The site on human Ras and Rab interactor 2 (RIN2) poses a problem of mixed chemistry. Acidic loops, polar strand residues and hydrophobic side chains lie close together, and a nanobody must make up for the water it strips from any polar group it covers. Every structure and outcome here comes from a structure prediction model, with no experimental check.

The target sequence is: FQNYLRVAFQEVNSGCTGKTLLVRPYITTEDVCQICAEKFKVGDPEEYSLFLFVDETWQQLAEDTYPQKIKAELHSRPQPHIFHFVYKRIKN

The starting nanobody, the first working design, is: QLQLQESGPGLVKPSETLSLTCTVSGGSISSRTYYWGWIRQPPGKGLEWIGHIYYNGQTYYNPSLKDRVTISVDTSKNQFSLKLSSVTAADTAVYYCARHKGQRMGRIPEFDYRGQGTLVTVSS

Structure prediction before any mutation:
């Protein structure tokens, strides 16, 4: 199986950019955040988290979760779901 | 050592609200690391995920139950709670609180710590 994870980076008053990350199958949300901090060159990584946008709602993903499993679950639903993983600040 | 303990009434009348509290000891629920959730097992059936809550109050519920479920967190007491309204005999089950690994819905929820469980019977 392919080990890709698409992550959008959202910053206040700037455009949204995205990167496709090559990741191990069992990568944690914490590890994804570490990769994102490096790739997007944030200076204050503790102020950021990975979020899931699905069903018109935002969820902050807990650090001991597995984005590849979340993605697989969403793909297994009877109806297709549009979803995005977004690396962004925890505060507004 | 992390421990989770359910508390609440074991008998609930039909149409009323089932209310349970989970007390966490040996660890803090004010952590970005974990979700905290409720699962249940009706007699003779498999586990069913009810929902979970994050320390910041964010909730996510099983779609089949979401209209009747409220999960709350009280970080000052290191507790989280379940309310399930309009209960029927079908809600009779052993209820467990658990530390979830944060996986979104499956028929069998993923978790690494769980309480001993409390039987709640819905009966006239």
């Amino acid at each position: 199986f392919q080990n890709y994870l698409r992550v959008a980076f959202q910053e206040v008053n700037s455009g949204c950019t995205g990167k496709t990350l090559l990741v191990r199958p069992y990568i944690t949300t914490e590890d994804v955040c570490q990769i994102c901090a490096e790739k997007f060159k944030v200076g204050d990584p503790e102020e950021y988290s990975l979020f899931l946008f699905v069903d018109e709602t935002w969820q902050q993903l807990a650090e001991d979760t597995y984005p590849q499993k979340i993605k697989a679950e969403l793909h297994s639903r009877p109806q297709p779901h549009i979803f995005h993983f977004v690396y962004k600040r925890i505060k507004n | 050592q992390l421990q989770l303990q359910e508390s609440g009434p074991g008998l609930v009348k039909p149409s009323e609200t089932l209310s349970l509290t989970c007390t966490v000891s040996g660890g803090s629920i004010s952590s970005r690391t974990y979700y905290w959730g409720w699962i249940r097992q009706p007699p003779g059936k498999g586990l069913e995920w009810i929902g979970h809550i994050y320390y910041n109050g964010q909730t996510y519920y099983n779609p089949s139950l979401k209209d009747r479920v409220t999960i709350s967190v009280d970080t000052s007491k290191n507790q989280f709670s379940l309310k399930l309204s309009s209960v029927t005999a079908a809600d009779t089950a052993v209820y467990y609180c658990a530390r979830h690994k944060g996986q979104r819905m499956g028929r069998i929820p993923e978790f690494d710590y769980r309480g001993q469980g409390t039987l709640v019977t819905v009966s006239s």

Residues are numbered sequentially along each chain, not by an antibody scheme.

## Round 1: positions 56 and 101

What does Asn56→Leu + Lys101→Tyr do to the starting nanobody?

The modelled interaction gets weaker, so neither mutation is kept. Beforehand, Lys101 in CDR3 forms a salt bridge with target Asp64, while Asn56 in CDR2 only grazes target Gln60. The variant has no reliable pose. Losing the charge pair is a plausible cause, but the two mutations cannot be separated.

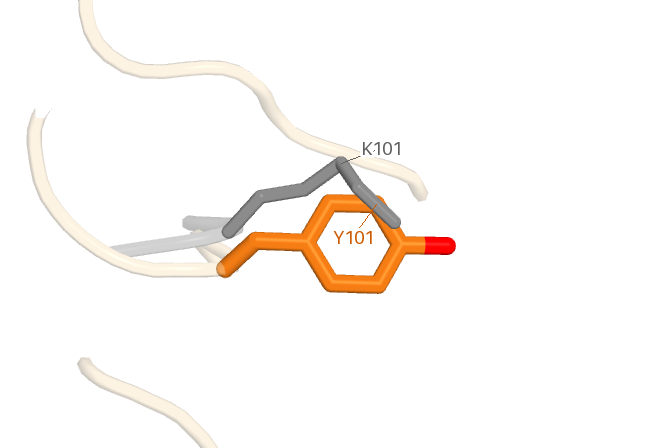
Lys101→Tyr, with the old binder overlaid on the new pose, shows the old side chain in gray and the new in orange, with no target residue (blue elsewhere) near enough to draw. In every panel, a dashed line is a polar contact in that particular model; the discussion ignores those that don't recur across predictions.

## Round 2: positions 33, 56 and 58

How does Thr33→Lys + Asn56→Trp + Gln58→His fare?

It weakens the modelled interaction, and the start remains the working design. There, Thr33 in CDR1 hydrogen-bonds to target Glu63 and Asp64, and Gln58 in CDR2 lies against target Gln59 and Gln60, bonding to the latter's backbone. The variant cannot be placed confidently, and no single mutation can be blamed.

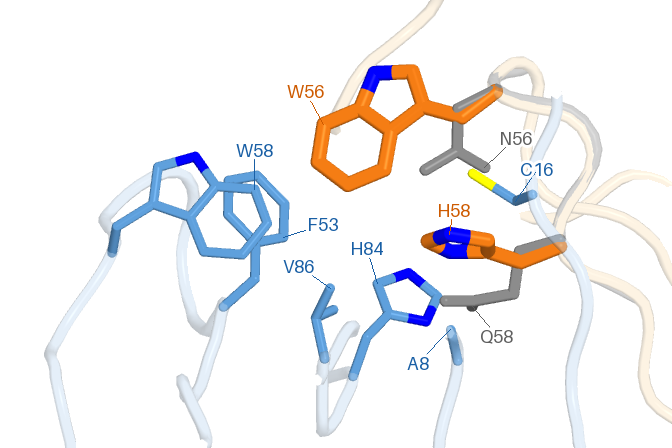
Gln58→His and Asn56→Trp appear with target Phe53, Trp58 and His84, the old binder overlaid on the new pose.

## Round 3: positions 56, 58 and 105

What follows from Asn56→Thr + Gln58→Asn + Met105→Tyr?

The modelled interaction gets slightly stronger, and all three enter the working design. Thr56 hydrogen-bonds to target Gln60 and touches Ile90, while Asn58 preserves the bond to Gln60's backbone. In CDR3, where Met105 has no steady partner, Tyr105 meets target Leu52, Ile70 and Leu74 and bonds to Gln59. CDR1 loses some hydrogen bonds to the target backbone, which may offset part of the gain.

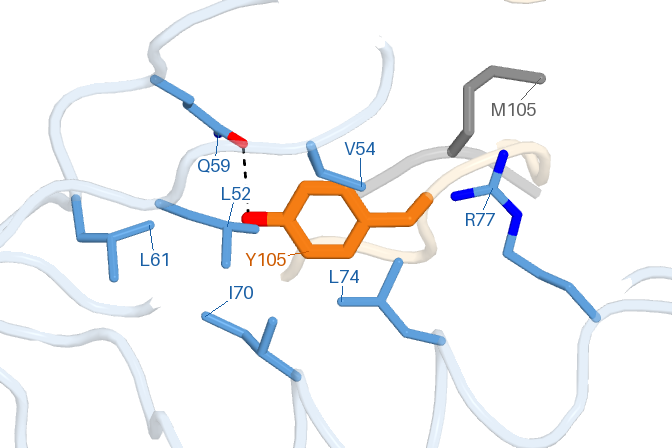
Met105→Tyr is shown among target Leu52, Gln59, Ile70 and Leu74, the old binder overlaid on the new pose.

## Round 4: position 32

What happens with Arg32→Trp?

The modelled interaction becomes far weaker, so arginine stays. This CDR1 residue holds target Glu63 through a salt bridge, packing and a backbone hydrogen bond. Tryptophan cannot supply the positive charge, which may be why no dependable pose emerges.

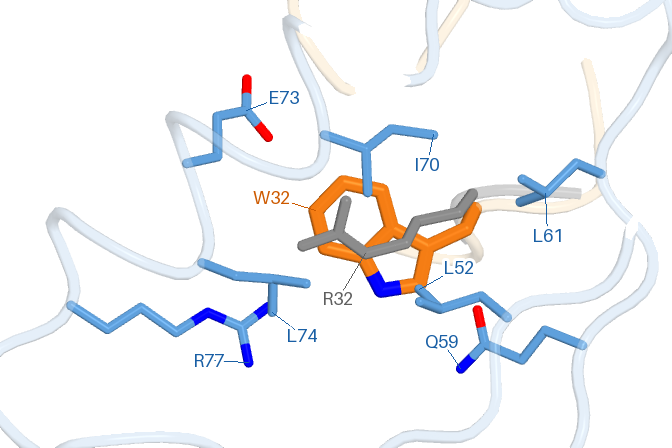
Arg32→Trp appears with target Leu52, Ile70 and Leu74, the old binder overlaid on the new pose.

## Round 5: positions 35, 58 and 105

Where does Tyr35→Phe + Asn58→Gln + Tyr105→Met lead?

It leads to a much weaker modelled interaction and an uncertain pose, and the set is dropped. Phenylalanine lacks the hydroxyl with which Tyr35, in CDR1, can bond to the backbone of target Gln60 and Ala62. Since the start docks with Gln58 and Met105 present, suspicion falls on position 35, though this round does not isolate it.

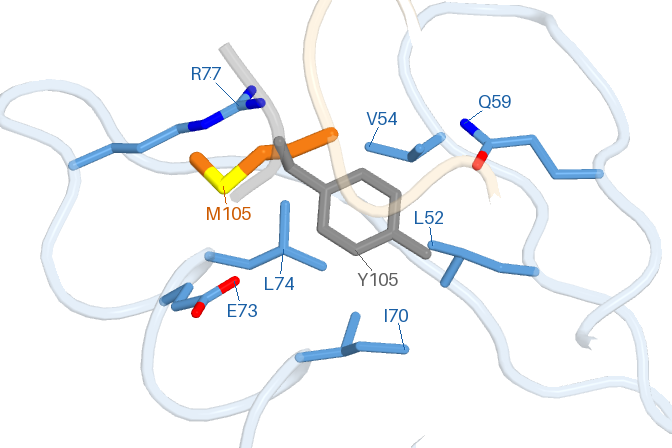
Tyr105→Met is shown with target Leu52, Val54, Gln59 and Leu74.

## Round 6: position 105

What does Tyr105→Met do alone?

The modelled interaction gets weaker, and Tyr105 is retained. Methionine still reaches target Leu52, Ile70 and Leu74, and its backbone bonds to Arg77, but the packing and hydrogen bond with Gln59 disappear. Tyrosine probably suits this partly polar patch by offering both a ring and a hydroxyl.

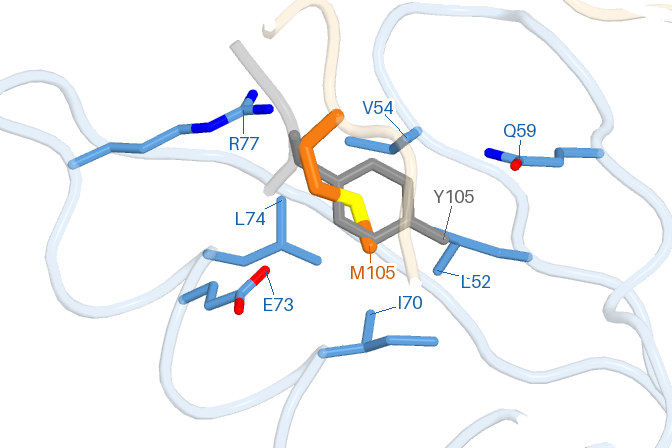
Tyr105→Met appears beside target Leu52, Gln59, Ile70, Leu74 and Arg77.

## Round 7: position 103

How does the design respond to Gln103→Phe?

Its modelled interaction gets far stronger, and Phe103 joins the working design. Glutamine at this CDR3 position only brushes target Gln59 and Glu73, whereas the ring settles against Leu52, Gln59, Leu61, Thr65 and Ile70, plausibly burying hydrophobic surface. Binder Tyr105 gives up target Leu52 and Ile70, instead bonding to Asp55 and resting on Arg77.

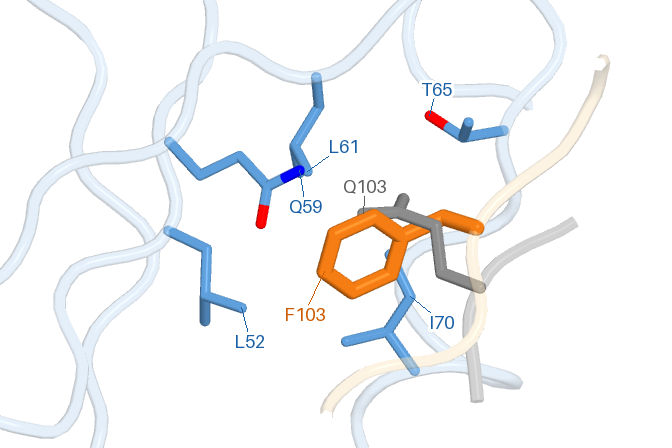
Gln103→Phe is shown with target Leu52, Gln59, Leu61, Thr65 and Ile70.

## Round 8: position 56

What is the effect of Thr56→Asn?

A far weaker modelled interaction results, so threonine stays. Asparagine still hydrogen-bonds to target Gln60 but no longer fits closely against it or Ile90. This suggests that a hydrogen bond alone is not enough here.

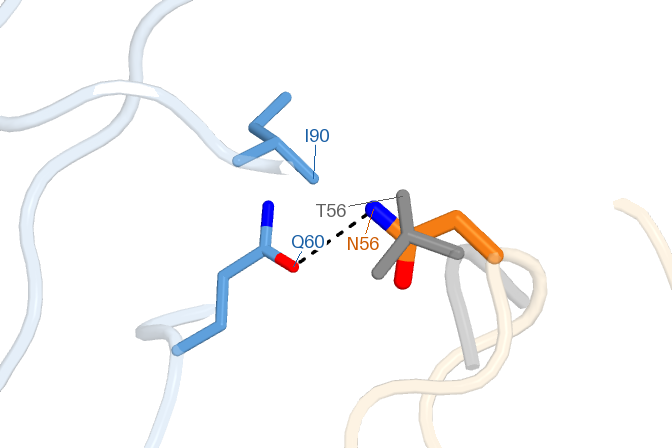
Thr56→Asn appears next to target Gln60 and Ile90.

## Round 9: position 103

What comes of Phe103→Met?

The modelled interaction is essentially unchanged, and the working design keeps Phe103. Methionine loses the ring's packing and, like glutamine earlier, only skims target Gln59 and Glu73. New contacts from binder Tyr60 and Pro63 around target Asp55 might compensate, but Tyr105 loses some too, so the contacts do not really explain the tie.

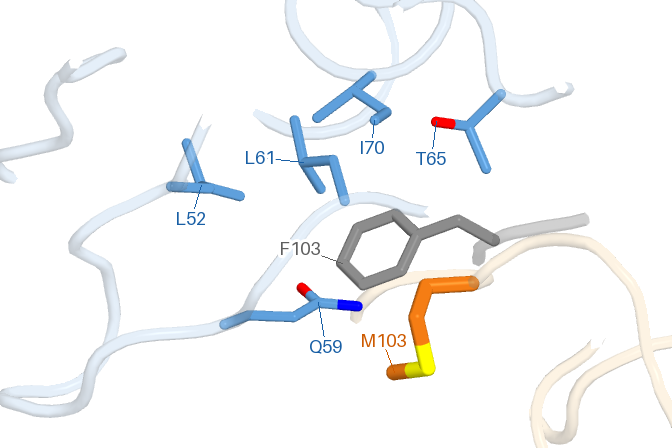
Phe103→Met is shown with target Leu52, Gln59, Leu61, Thr65 and Ile70.

## Round 10: position 56

How does Thr56→Val compare?

It makes the modelled interaction much weaker, leaves no trustworthy pose and is discarded. Valine has nearly threonine's shape but no hydroxyl to offer target Gln60. Together with the asparagine result, this implies that the position needs both hydrogen bonding and a compact fit.

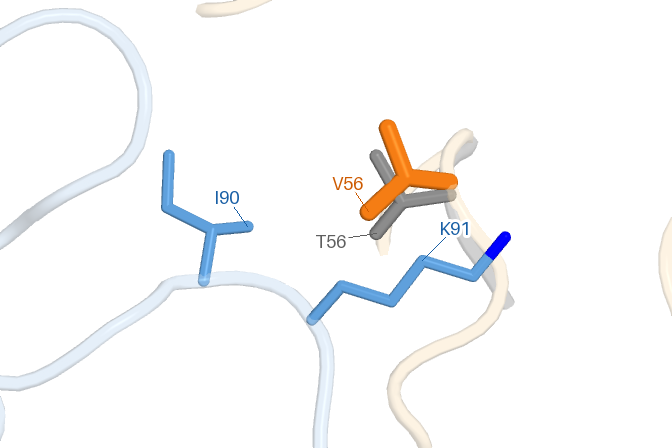
Thr56→Val appears with target Ile90 and Lys91, the old binder overlaid on the new pose.

## Round 11: position 54

What about Tyr54→His?

The modelled interaction weakens sharply, and Tyr54 remains. Its ring, in CDR2, rests on target Gln60 and Ala62. The smaller, more polar histidine may cover them poorly, although its pose is too uncertain to confirm this.

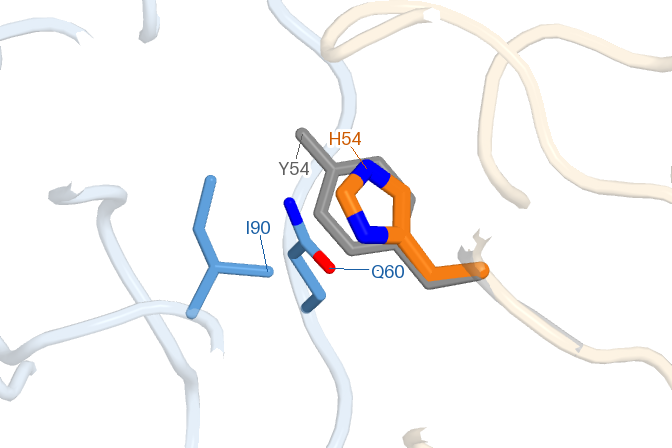
Tyr54→His is shown with target Gln60 and Ile90, the old binder overlaid on the new pose.

## Round 12: position 104

What does Arg104→Thr bring?

The modelled interaction stays about level, and the mutation is not adopted. This CDR3 position trades a salt bridge with target Glu73 for a hydrogen bond from its backbone to target Gln59. That salt bridge therefore seems replaceable.

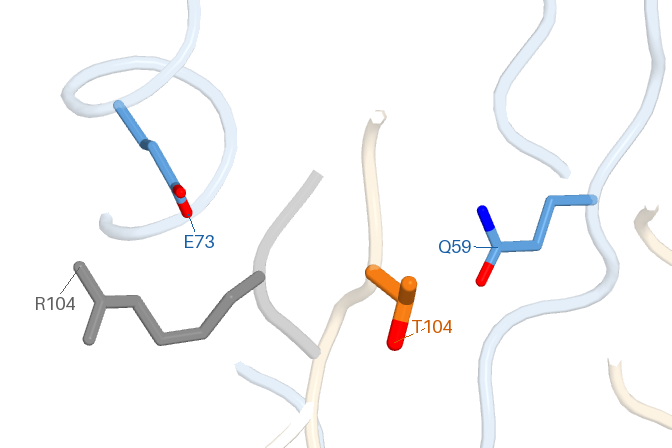
Arg104→Thr appears with target Gln59 and Glu73.

## Round 13: position 104

And how does Arg104→Val turn out?

The modelled interaction grows slightly stronger, so Val104 is carried forward. Valine makes the same trade as threonine, while neighbouring Tyr105 adds hydrogen bonds to target Arg77 and His81. The small benefit may come from how the loop sits, more than from valine's own side-chain contacts.

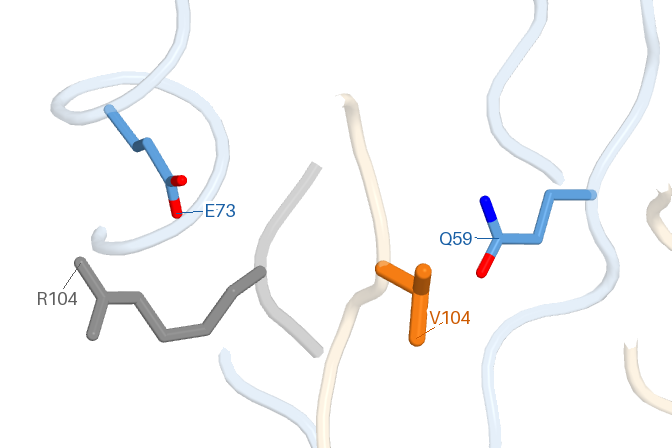
Arg104→Val is shown with target Gln59 and Glu73.

## Round 14: position 35

What results from Tyr35→Asp?

The modelled interaction gets far weaker, with no convincing pose, and tyrosine is kept. Aspartate is probably too short to reproduce its bonds to the backbone of target Gln60 and Ala62, and has no ring to lay on Ala62. It would also bring negative charge near an acidic loop.

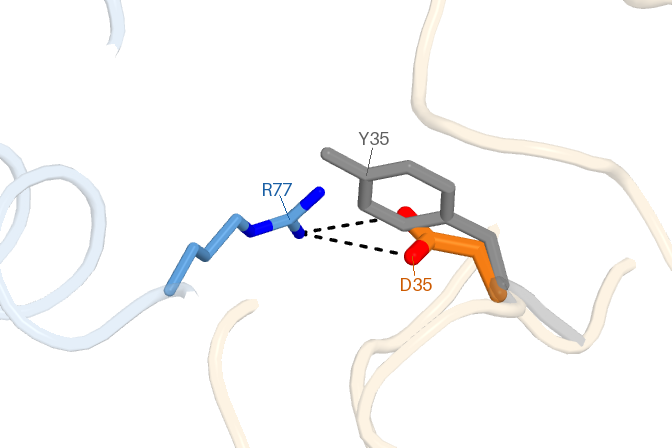
Tyr35→Asp appears with target Arg77, the old binder overlaid on the new pose.

## Round 15: position 32

How does Arg32→Gln perform?

It gives a far weaker modelled interaction and no reliable placement, so the working design stands. Glutamine can hydrogen-bond but cannot form arginine's salt bridge with target Glu63. As both neutral replacements fare badly, charge is the likely requirement.

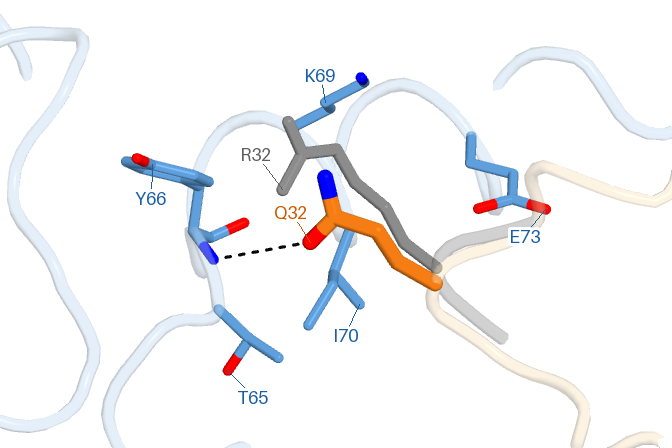
Arg32→Gln is shown with target Thr65, Tyr66 and Lys69, the old binder overlaid on the new pose.

## The overall design and its lessons

The best design is that of round 13, carrying Asn56→Thr + Gln58→Asn + Gln103→Phe + Arg104→Val + Met105→Tyr. Its modelled interaction is far stronger than the start's, and its interface is predicted with moderate confidence.

Its sequence is: QLQLQESGPGLVKPSETLSLTCTVSGGSISSRTYYWGWIRQPPGKGLEWIGHIYYTGNTYYNPSLKDRVTISVDTSKNQFSLKLSSVTAADTAVYYCARHKGFVYGRIPEFDYRGQGTLVTVSS

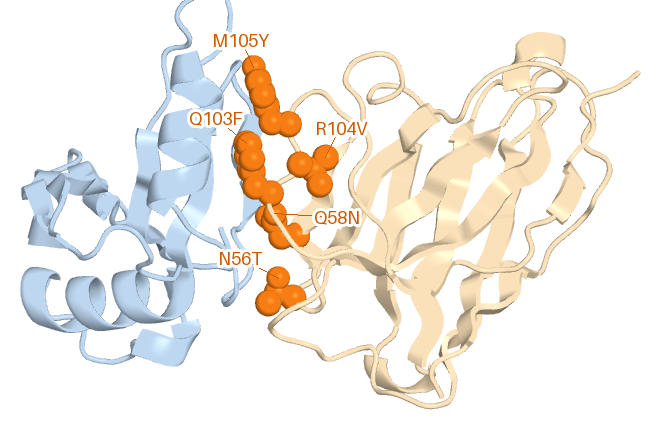
The whole final complex shows the target in pale blue, the binder in pale orange and the side chains that differ from the start as orange spheres.

In CDR1, the predictions favor positively charged Arg32 facing target Glu63, and Tyr35 bonding to the backbone of target Gln60 and Ala62. In CDR2, they favor the ring of Tyr54 and the small, hydroxyl-bearing Thr56 around target Gln60.

In CDR3, they favor a hydrophobic residue at 103, where phenylalanine covers target Leu52 and Ile70 and methionine does about as well. Tyrosine is preferred at 105, and valine has a slight edge at 104. Binder Lys101 pairs with target Asp64, though it is never tested alone.

The changes to avoid, on these predictions, are neutralizing position 32, putting an acid at 35 or histidine at 54, and giving up either the shape or the hydroxyl of Thr56.